# Designing a minibinder against a basic site on a transcriptional regulator

A surface crowded with arginine and lysine poses a particular chemical problem. Its long, flexible side chains offer many salt bridges, but they are also well solvated, and a binder must repay the cost of displacing that water. The site studied here, on a transcriptional regulator from Gammaproteobacteria, was such a surface. All structures and binding outcomes described below were computed, and none was measured in an experiment.

Target sequence: MIKKSKRQQVINLVRARPIVRPKDLTEQELSKDYLYILAKEGVIDRVGRGLYQWPGKDMGRHQSLVEIGKLVPKGVVALLSALNYHNITTQNPHQIWLAIDRKSWRPEIYYPPVRFVTMSSVTLHAGVEVHSLDGVSVNVFCLAKTVADCFKYRNKVGLDVALEALREGWAGHRFTMDELYRYADICRVRKVMQPYIESLV

Starting sequence of the 80-residue binder: SYAENAGIMEDVLDALDQALDGVKDKNDYKALAKYKKKVLALTDAGQVADAKKIKAQLESMLEAMGSKEMLQKLQEYREQ

Co-folded model of the target and the binder:
């Protein structure tokens, strides 16, 4: 029986995992240089700095959120990613939209892909839900707060996204008018949201 | 009033954060980042009396930068 080469062992490792880092190879006494070589040959994909993946493999929402919870414990899942978490949109954003304090240094994160938005301390701590995913605490804004944020960031996520989230959340009885107005005030978007909220009734 | 001016300062900081997120020109980035640092310091110190002047200065900066992205940020800010 022919013994598998080190190159083939690395290929098998990358195929078996959602994502592979150089330390995953050194922990198994494999040269991390194989990742560079295989990526340059097009056998595997380099999807970020020090991040390698089998071609066509997608990181699931759940795994991405678990990693975010470990890497940025004070961050809060926001906007398109919070809408996806609450099952309000059909979009599964490529990047995790993550809110951090406006005074914080932006962490360097290569995996999972992250889109940062900054918020004041007051707005960052408003409407936070703590979810346990695989034993990791993950912060996610509640749906009503997420709708207000989508209006605040409408030029980044689109007004159509904000309106869809408002209408779908209301039709599904996912929040109250009191919650909407409370978070609209906290996010300082009440004037923008007012005519759309009034059109729901 | 203090509450009105504090609100204006917060709106300025929000606009600065969003502009900084999208800006690609190094000099524009430096100017916005420097201004954000100034506005944060004033806000943290409770020194909000000049909030309308600070708002007007941000509007002037965005207009002078003149890119499609910065002009869009200016329009958003004025619509608040």
């Amino acid at each position: 029986m022919i013994k598998k080469s080190k190159r083939q062992q690395v290929i098998n490792l990358v195929r078996a995992r959602p994502i592979v880092r150089p330390k995953d190879l050194t922990e198994q006494e494999l040269s991390k240089d194989y990742l560079y070589i295989l990526a340059k040959e097009g056998v595997i994909d380099r999807v970020g700095r020090g991040l390698y993946q089998w071609p066509g493999k997608d990181m699931g929402r759940h795994q991405s959120l678990v990693e975010i919870g470990k890497l940025v414990p004070k961050g809060v899942v926001a906007l398109l990613s919070a809408l996806n978490y609450h099952n309000i949109t059909t979009q599964n954003p490529h990047q995790i939209w993550l809110a951090i304090d406006r005074k914080s240094w932006r962490p360097e994160i290569y995996y999972p892909p992250v889109r940062f938005v900054t918020m004041s301390s007051v707005t960052l701590h408003a409407g936070v839900e703590v979810h346990s995913l695989d034993g990791v605490s993950v912060n996610v804004f509640c749906l009503a707060k997420t709708v207000a944020d989508c209006f605040k960031y409408r030029n980044k996520v689109g007004l159509d996204v904000a309106l869809e989230a408002l209408r779908e959340g209301w039709a599904g009885h996912r929040f109250t008018m009191d919650e909407l107005y409370r978070y609209a005030d906290i996010c300082r978007v009440r004037k923008v949201m007012q005519p759309y909220i009034e059109s729901l009734v | 009033s203090y509450a009105e001016n504090a609100g204006i300062m917060e709106d300025v900081l929000d606009a600065l954060d969003q502009a900084l997120d999208g800006v690609k020109d190094k000099n524009d980035y430096k100017a916005l980042a420097k201004y954000k640092k100034k506005v944060l310091a004033l806000t943290d110190a409770g020194q909000v009396a000049d909030a309308k002047k600070i708002k007007a200065q941000l509007e002037s900066m965005l207009e002078a930068m003149g890119s499609k992205e910065m002009l869009q940020k200016l329009q958003e800010y004025r619509e608040q």

Residues numbered up to 80 below belong to the binder, and those above 100 to the target. In the starting model, binder helix 1 presented E10, D11, D14, D17 and D21 to the target's R102, R115, K152, K156 and R188. Helix 2 lay against the target's R102 and K103, while helix 4 and the C-terminus approached the stretch from K152 to K156. Each variant was made from, and compared with, the best design up to that point, called the working design.

## Helices 4 and 1 along the basic surface

The variant Y77L was predicted to bind more tightly than the starting design. Neither tyrosine nor leucine at this helix 4 position kept a steady contact with the target, so any effect was probably indirect. Elsewhere, the binder's K36 settled against R102 and E79 formed a backbone hydrogen bond to K191, while D11 stopped packing on R188. This variant became the working design.

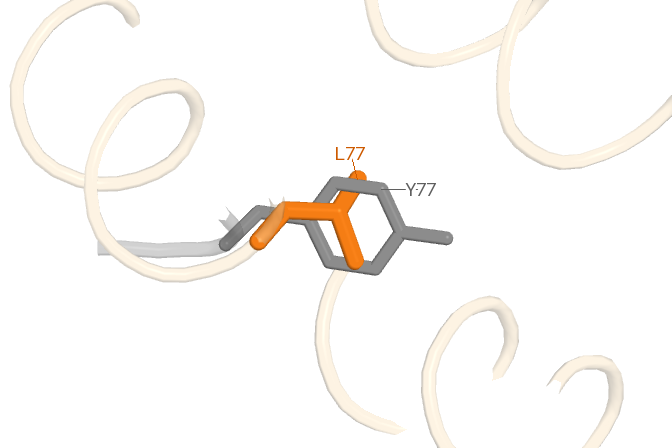
Y77L, with no target residue near enough to draw; in the close-ups, old side chains are gray, new ones orange and target residues blue. The close-ups each come from a single predicted structure, whose polar contacts are dashed; the text goes by what most predictions agree on, which may be fewer bonds.

With G7D and E76I together, predicted binding was weaker, and neither change was kept. G7 had made a backbone hydrogen bond to the target's R188, whereas aspartate only rested against it. E76 had packed on R154 and hydrogen-bonded to N155; isoleucine, with no polar group in its side chain, merely leaned on N155. Either change could have been responsible.

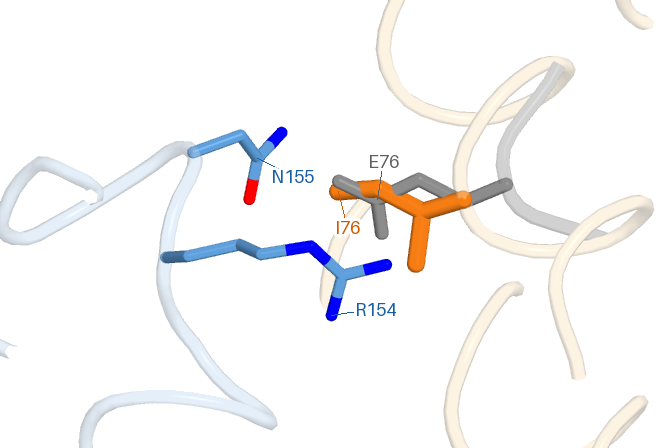
E76I beside the target's R154 and N155.

Q18H combined with D21S gave a variant predicted to bind far more weakly, and it was set aside. The amide of Q18 had hydrogen-bonded to the target's backbone at K152. Histidine packed on K152 and Y153 but lost that bond, along with a backbone hydrogen bond to K156. Serine, short and uncharged, gave up the salt bridges from D21 to R115 and K156. The combined loss suggested that this end of helix 1 was an anchor.

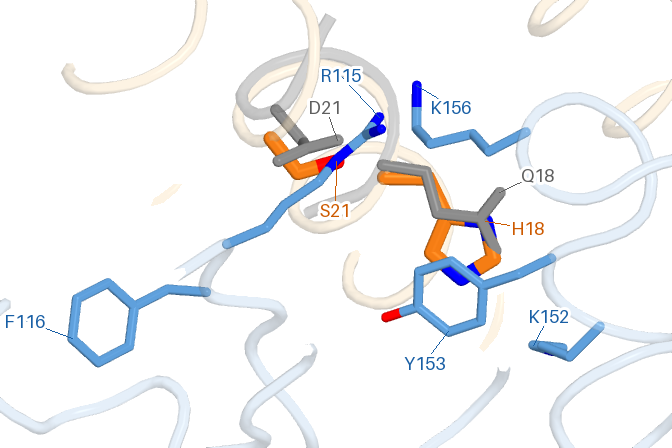
Q18H and D21S with the target's R115, F116, K152, Y153 and K156.

L13A left predicted binding essentially unchanged and was not adopted. Leucine had packed on the target's R102, which alanine only grazed, and the binder's K36 lost its packing there too. Nonpolar cover for this arginine appeared to add little.

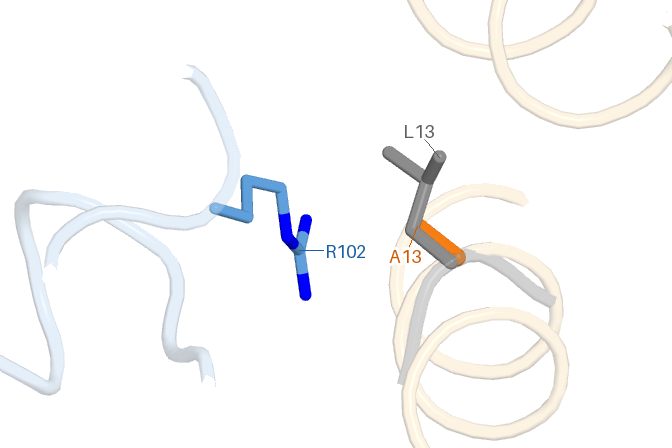
L13A next to the target's R102.

## The C-terminal edge and helix 2

K73V was predicted to bind about as tightly as the working design, which was retained. The lysine had only brushed the target's N155, and valine made no steady contact. Removing a positive charge near a basic surface might have helped, and E79 did gain a salt bridge to R154, but the backbone hydrogen bonds of Q18 to K156 and E79 to K191 disappeared.

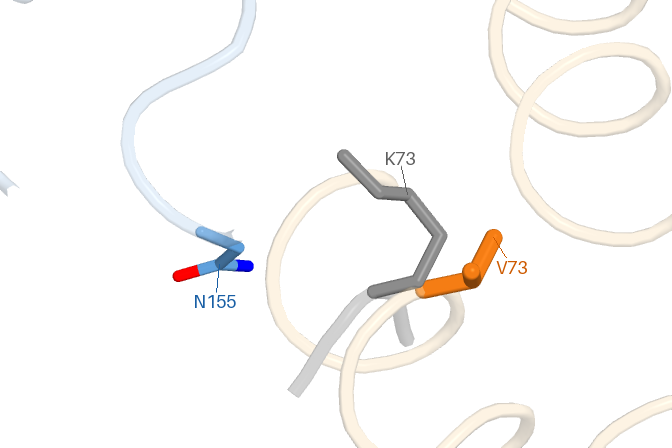
K73V near the target's N155.

The change Q80N made no appreciable difference to predicted binding and was not carried forward. The terminal glutamine had skimmed the target's K152, R188 and K191, and the shorter asparagine sat just as loosely by K191 and V192. The binder's E79 again exchanged its bond to K191 for a salt bridge with R154, without evident benefit.

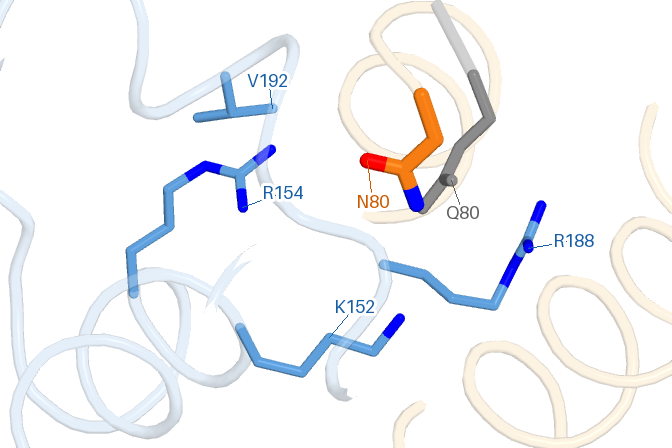
Q80N with the target's K152, R154, R188 and V192.

A variant carrying L40M, K68P and E76A was predicted to bind more tightly and became the working design. On helix 2, methionine kept leucine's packing on the target's K103 but not on R102. Position 68 had no steady target contact before or after, and A76 barely reached R154 and N155. Around them, D11 regained its packing on R188, Q72 made a backbone hydrogen bond to N155, and E79 paired with R154. The small alanine may have let helix 4 settle differently, although no single change could be credited. The E76 hydrogen bond to N155 was evidently dispensable in this setting.

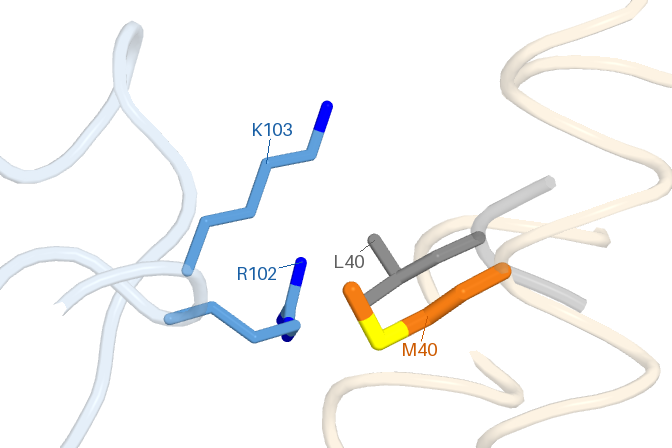
L40M beside the target's R102 and K103.

## The K152–K156 stretch and its neighbors

Predicted binding became much weaker when L13V, Q18M and E79R were combined, and all were discarded. Valine still packed on the target's R102. Methionine lay against K152 and Y153 but, like histidine earlier, lost the hydrogen bonds of Q18. Arginine at position 79 replaced a salt bridge to R154 with a close approach of like charges. Since even alanine had been tolerated at position 13, the other changes were the likelier causes.

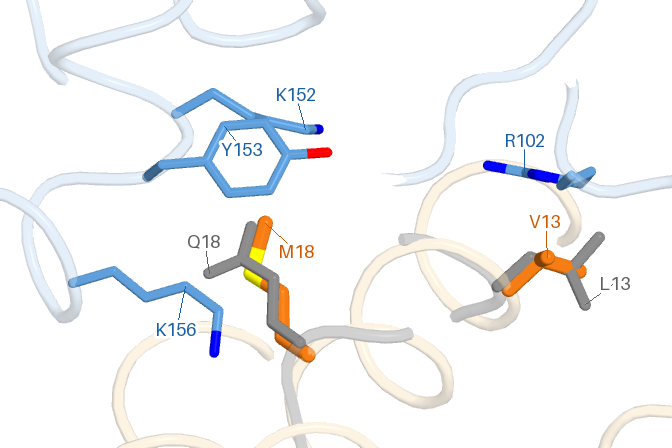
Q18M and L13V with the target's R102, K152, Y153 and K156.

When Q80N was made in the current working design, predicted binding stayed about level, and the change was not taken up. Here glutamine had hydrogen-bonded to the target's R188 backbone and, through a backbone bond, to K191. Asparagine bonded to R154 instead. The binder's A76 also gained a backbone hydrogen bond to R154 as Q72 lost its bond to N155, in what looked like an even exchange.

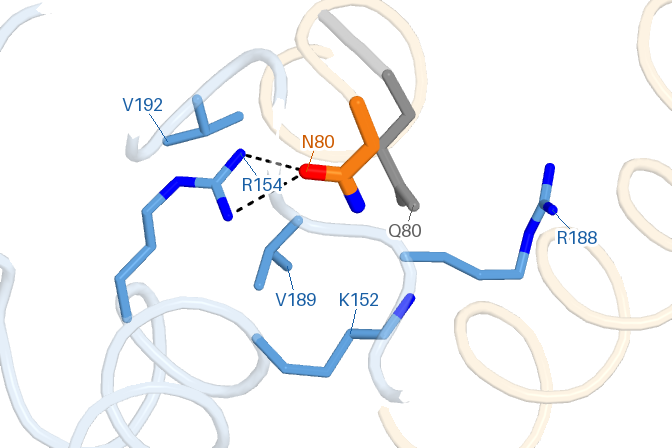
Q80N among the target's K152, R154, R188, V189 and V192.

The variant with D21G, M40L and A76N was predicted to bind much more weakly, leaving the working design in place. Leucine packed on the target's K103 as methionine had, and asparagine added a hydrogen bond to R154. Glycine, however, abandoned the salt bridges to R115 and K156, and its flexibility may also have loosened helix 1. A large drop had now accompanied both replacements of D21, which implicated its carboxylate, though neither was made alone.

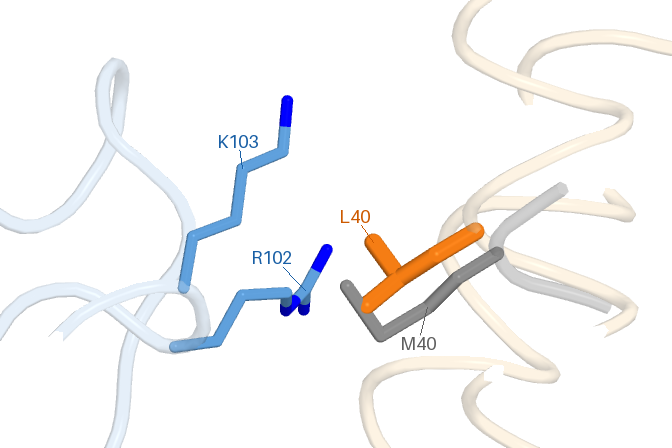
M40L with the target's R102 and K103.

K73V and Q80N, introduced together, yielded a variant predicted to bind more tightly, and both entered the working design. V73 only grazed the target's N155, and N80 hydrogen-bonded to R154 in place of R188 and K191. The target's K156 lost its backbone hydrogen bond with Q18 and its salt bridge with E69. These contacts did not explain the gain. Each change had been neutral alone, although K73V had been tested only in an earlier design, so the benefit may have depended on the combination or its background.

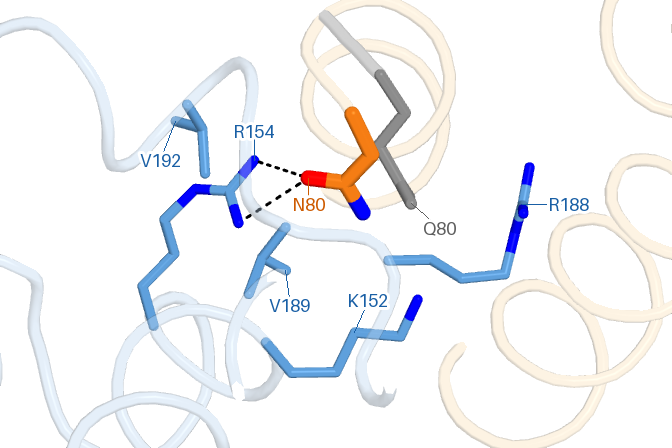
Q80N and the surrounding target residues K152, R154, R188, V189 and V192.

## Around R154 and R102

The pair G22A and E79A weakened predicted binding and was dropped. G22 had made only marginal contact with the target's K156, and alanine made no steady contact. At position 79, alanine could not form the salt bridge to R154, and the neighboring N80 lost its hydrogen bond to the same arginine. The glutamate may have helped hold R154 within reach of the binder's terminus.

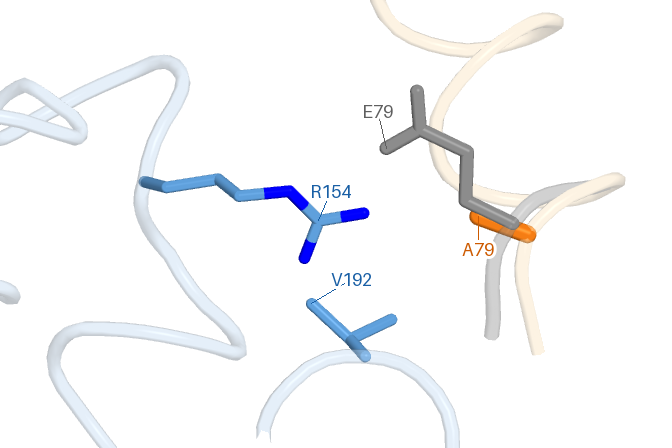
E79A near the target's R154 and V192.

Y29R, K36Q and E79A produced a variant predicted to bind more weakly, so none was retained. Position 29 had no steady target contact with either side chain. Glutamine at 36 relieved a like-charge approach to the target's R102 but also gave up the packing there. Once more, both E79 and N80 lost their bonds to R154, making E79A the most plausible common cause.

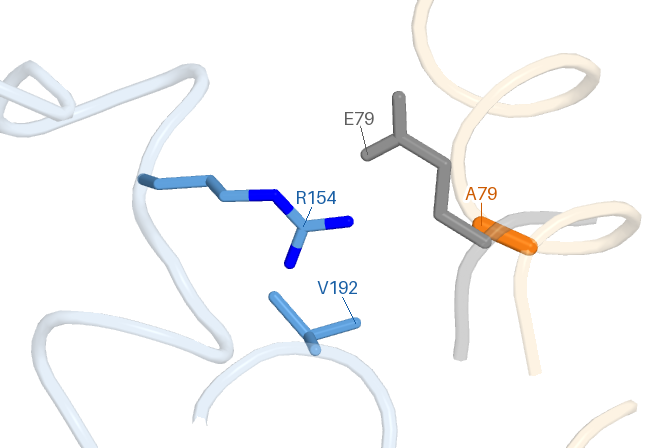
E79A with the target's R154 and V192.

For D14Q with N80E, predicted binding was comparable to that of the working design, which stood. Glutamine replaced the salt bridges from D14 to the target's R102 and K152 with hydrogen bonds to R102 and Y153, and still packed on K152. E80 formed salt bridges with K152 and R154 and packed against them and V189. The new terminal carboxylate may have compensated for the one removed from helix 1.

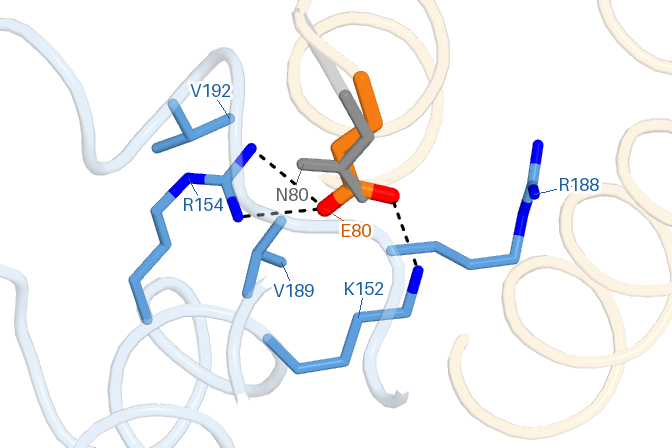
N80E among the target's K152, R154, R188, V189 and V192.

D14E on its own was predicted to bind more weakly and was not kept. Glutamate preserved the packing and salt bridge with the target's K152 but lost R102. Charge alone was therefore insufficient, and the extra methylene probably misplaced the carboxylate. Glutamine, of similar length, had still bonded to R102, which suggested that keeping this link mattered more than length itself.

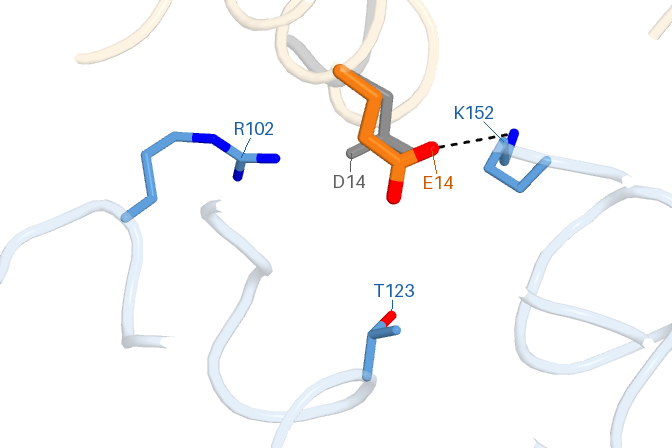
D14E with the target's R102, T123 and K152.

## The interface as a whole

The best design carried L40M, K68P, K73V, E76A, Y77L and Q80N. It was predicted to bind far more tightly than the starting design, and its interface was modelled with confidence.

Final sequence: SYAENAGIMEDVLDALDQALDGVKDKNDYKALAKYKKKVMALTDAGQVADAKKIKAQLESMLEAMGSPEMLQVLQALREN

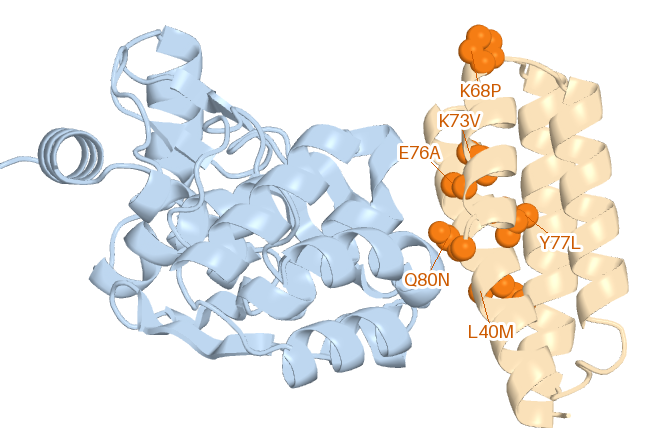
The final complex, with the target pale blue, the binder pale orange and the side chains that differ from the start as orange spheres.

The predictions favored precisely placed polar groups on binder helix 1: aspartate at 14 spanning the target's R102 and K152, glutamine at 18 bonding to the K152 backbone, and aspartate at 21 pairing with R115 and K156. The binder's E10, D11, D17 and D44 supplied further salt bridges to R102, R188 and K103, but were never varied. At the C-terminus, the models favored glutamate at 79 and asparagine or glutamate at 80, all able to engage R154. Position 13 tolerated a small side chain, and the best design had nonpolar residues at 40, 73, 76 and 77, of which only L77 improved predicted binding in isolation.

The changes to avoid, on these predictions, were those that broke the link from position 14 to R102, lost the backbone bond made by Q18, removed the acid at 21 or 79, or set a positive charge against R154. Apart from D14E, these warnings rested on variants with several changes at once and remained inferences.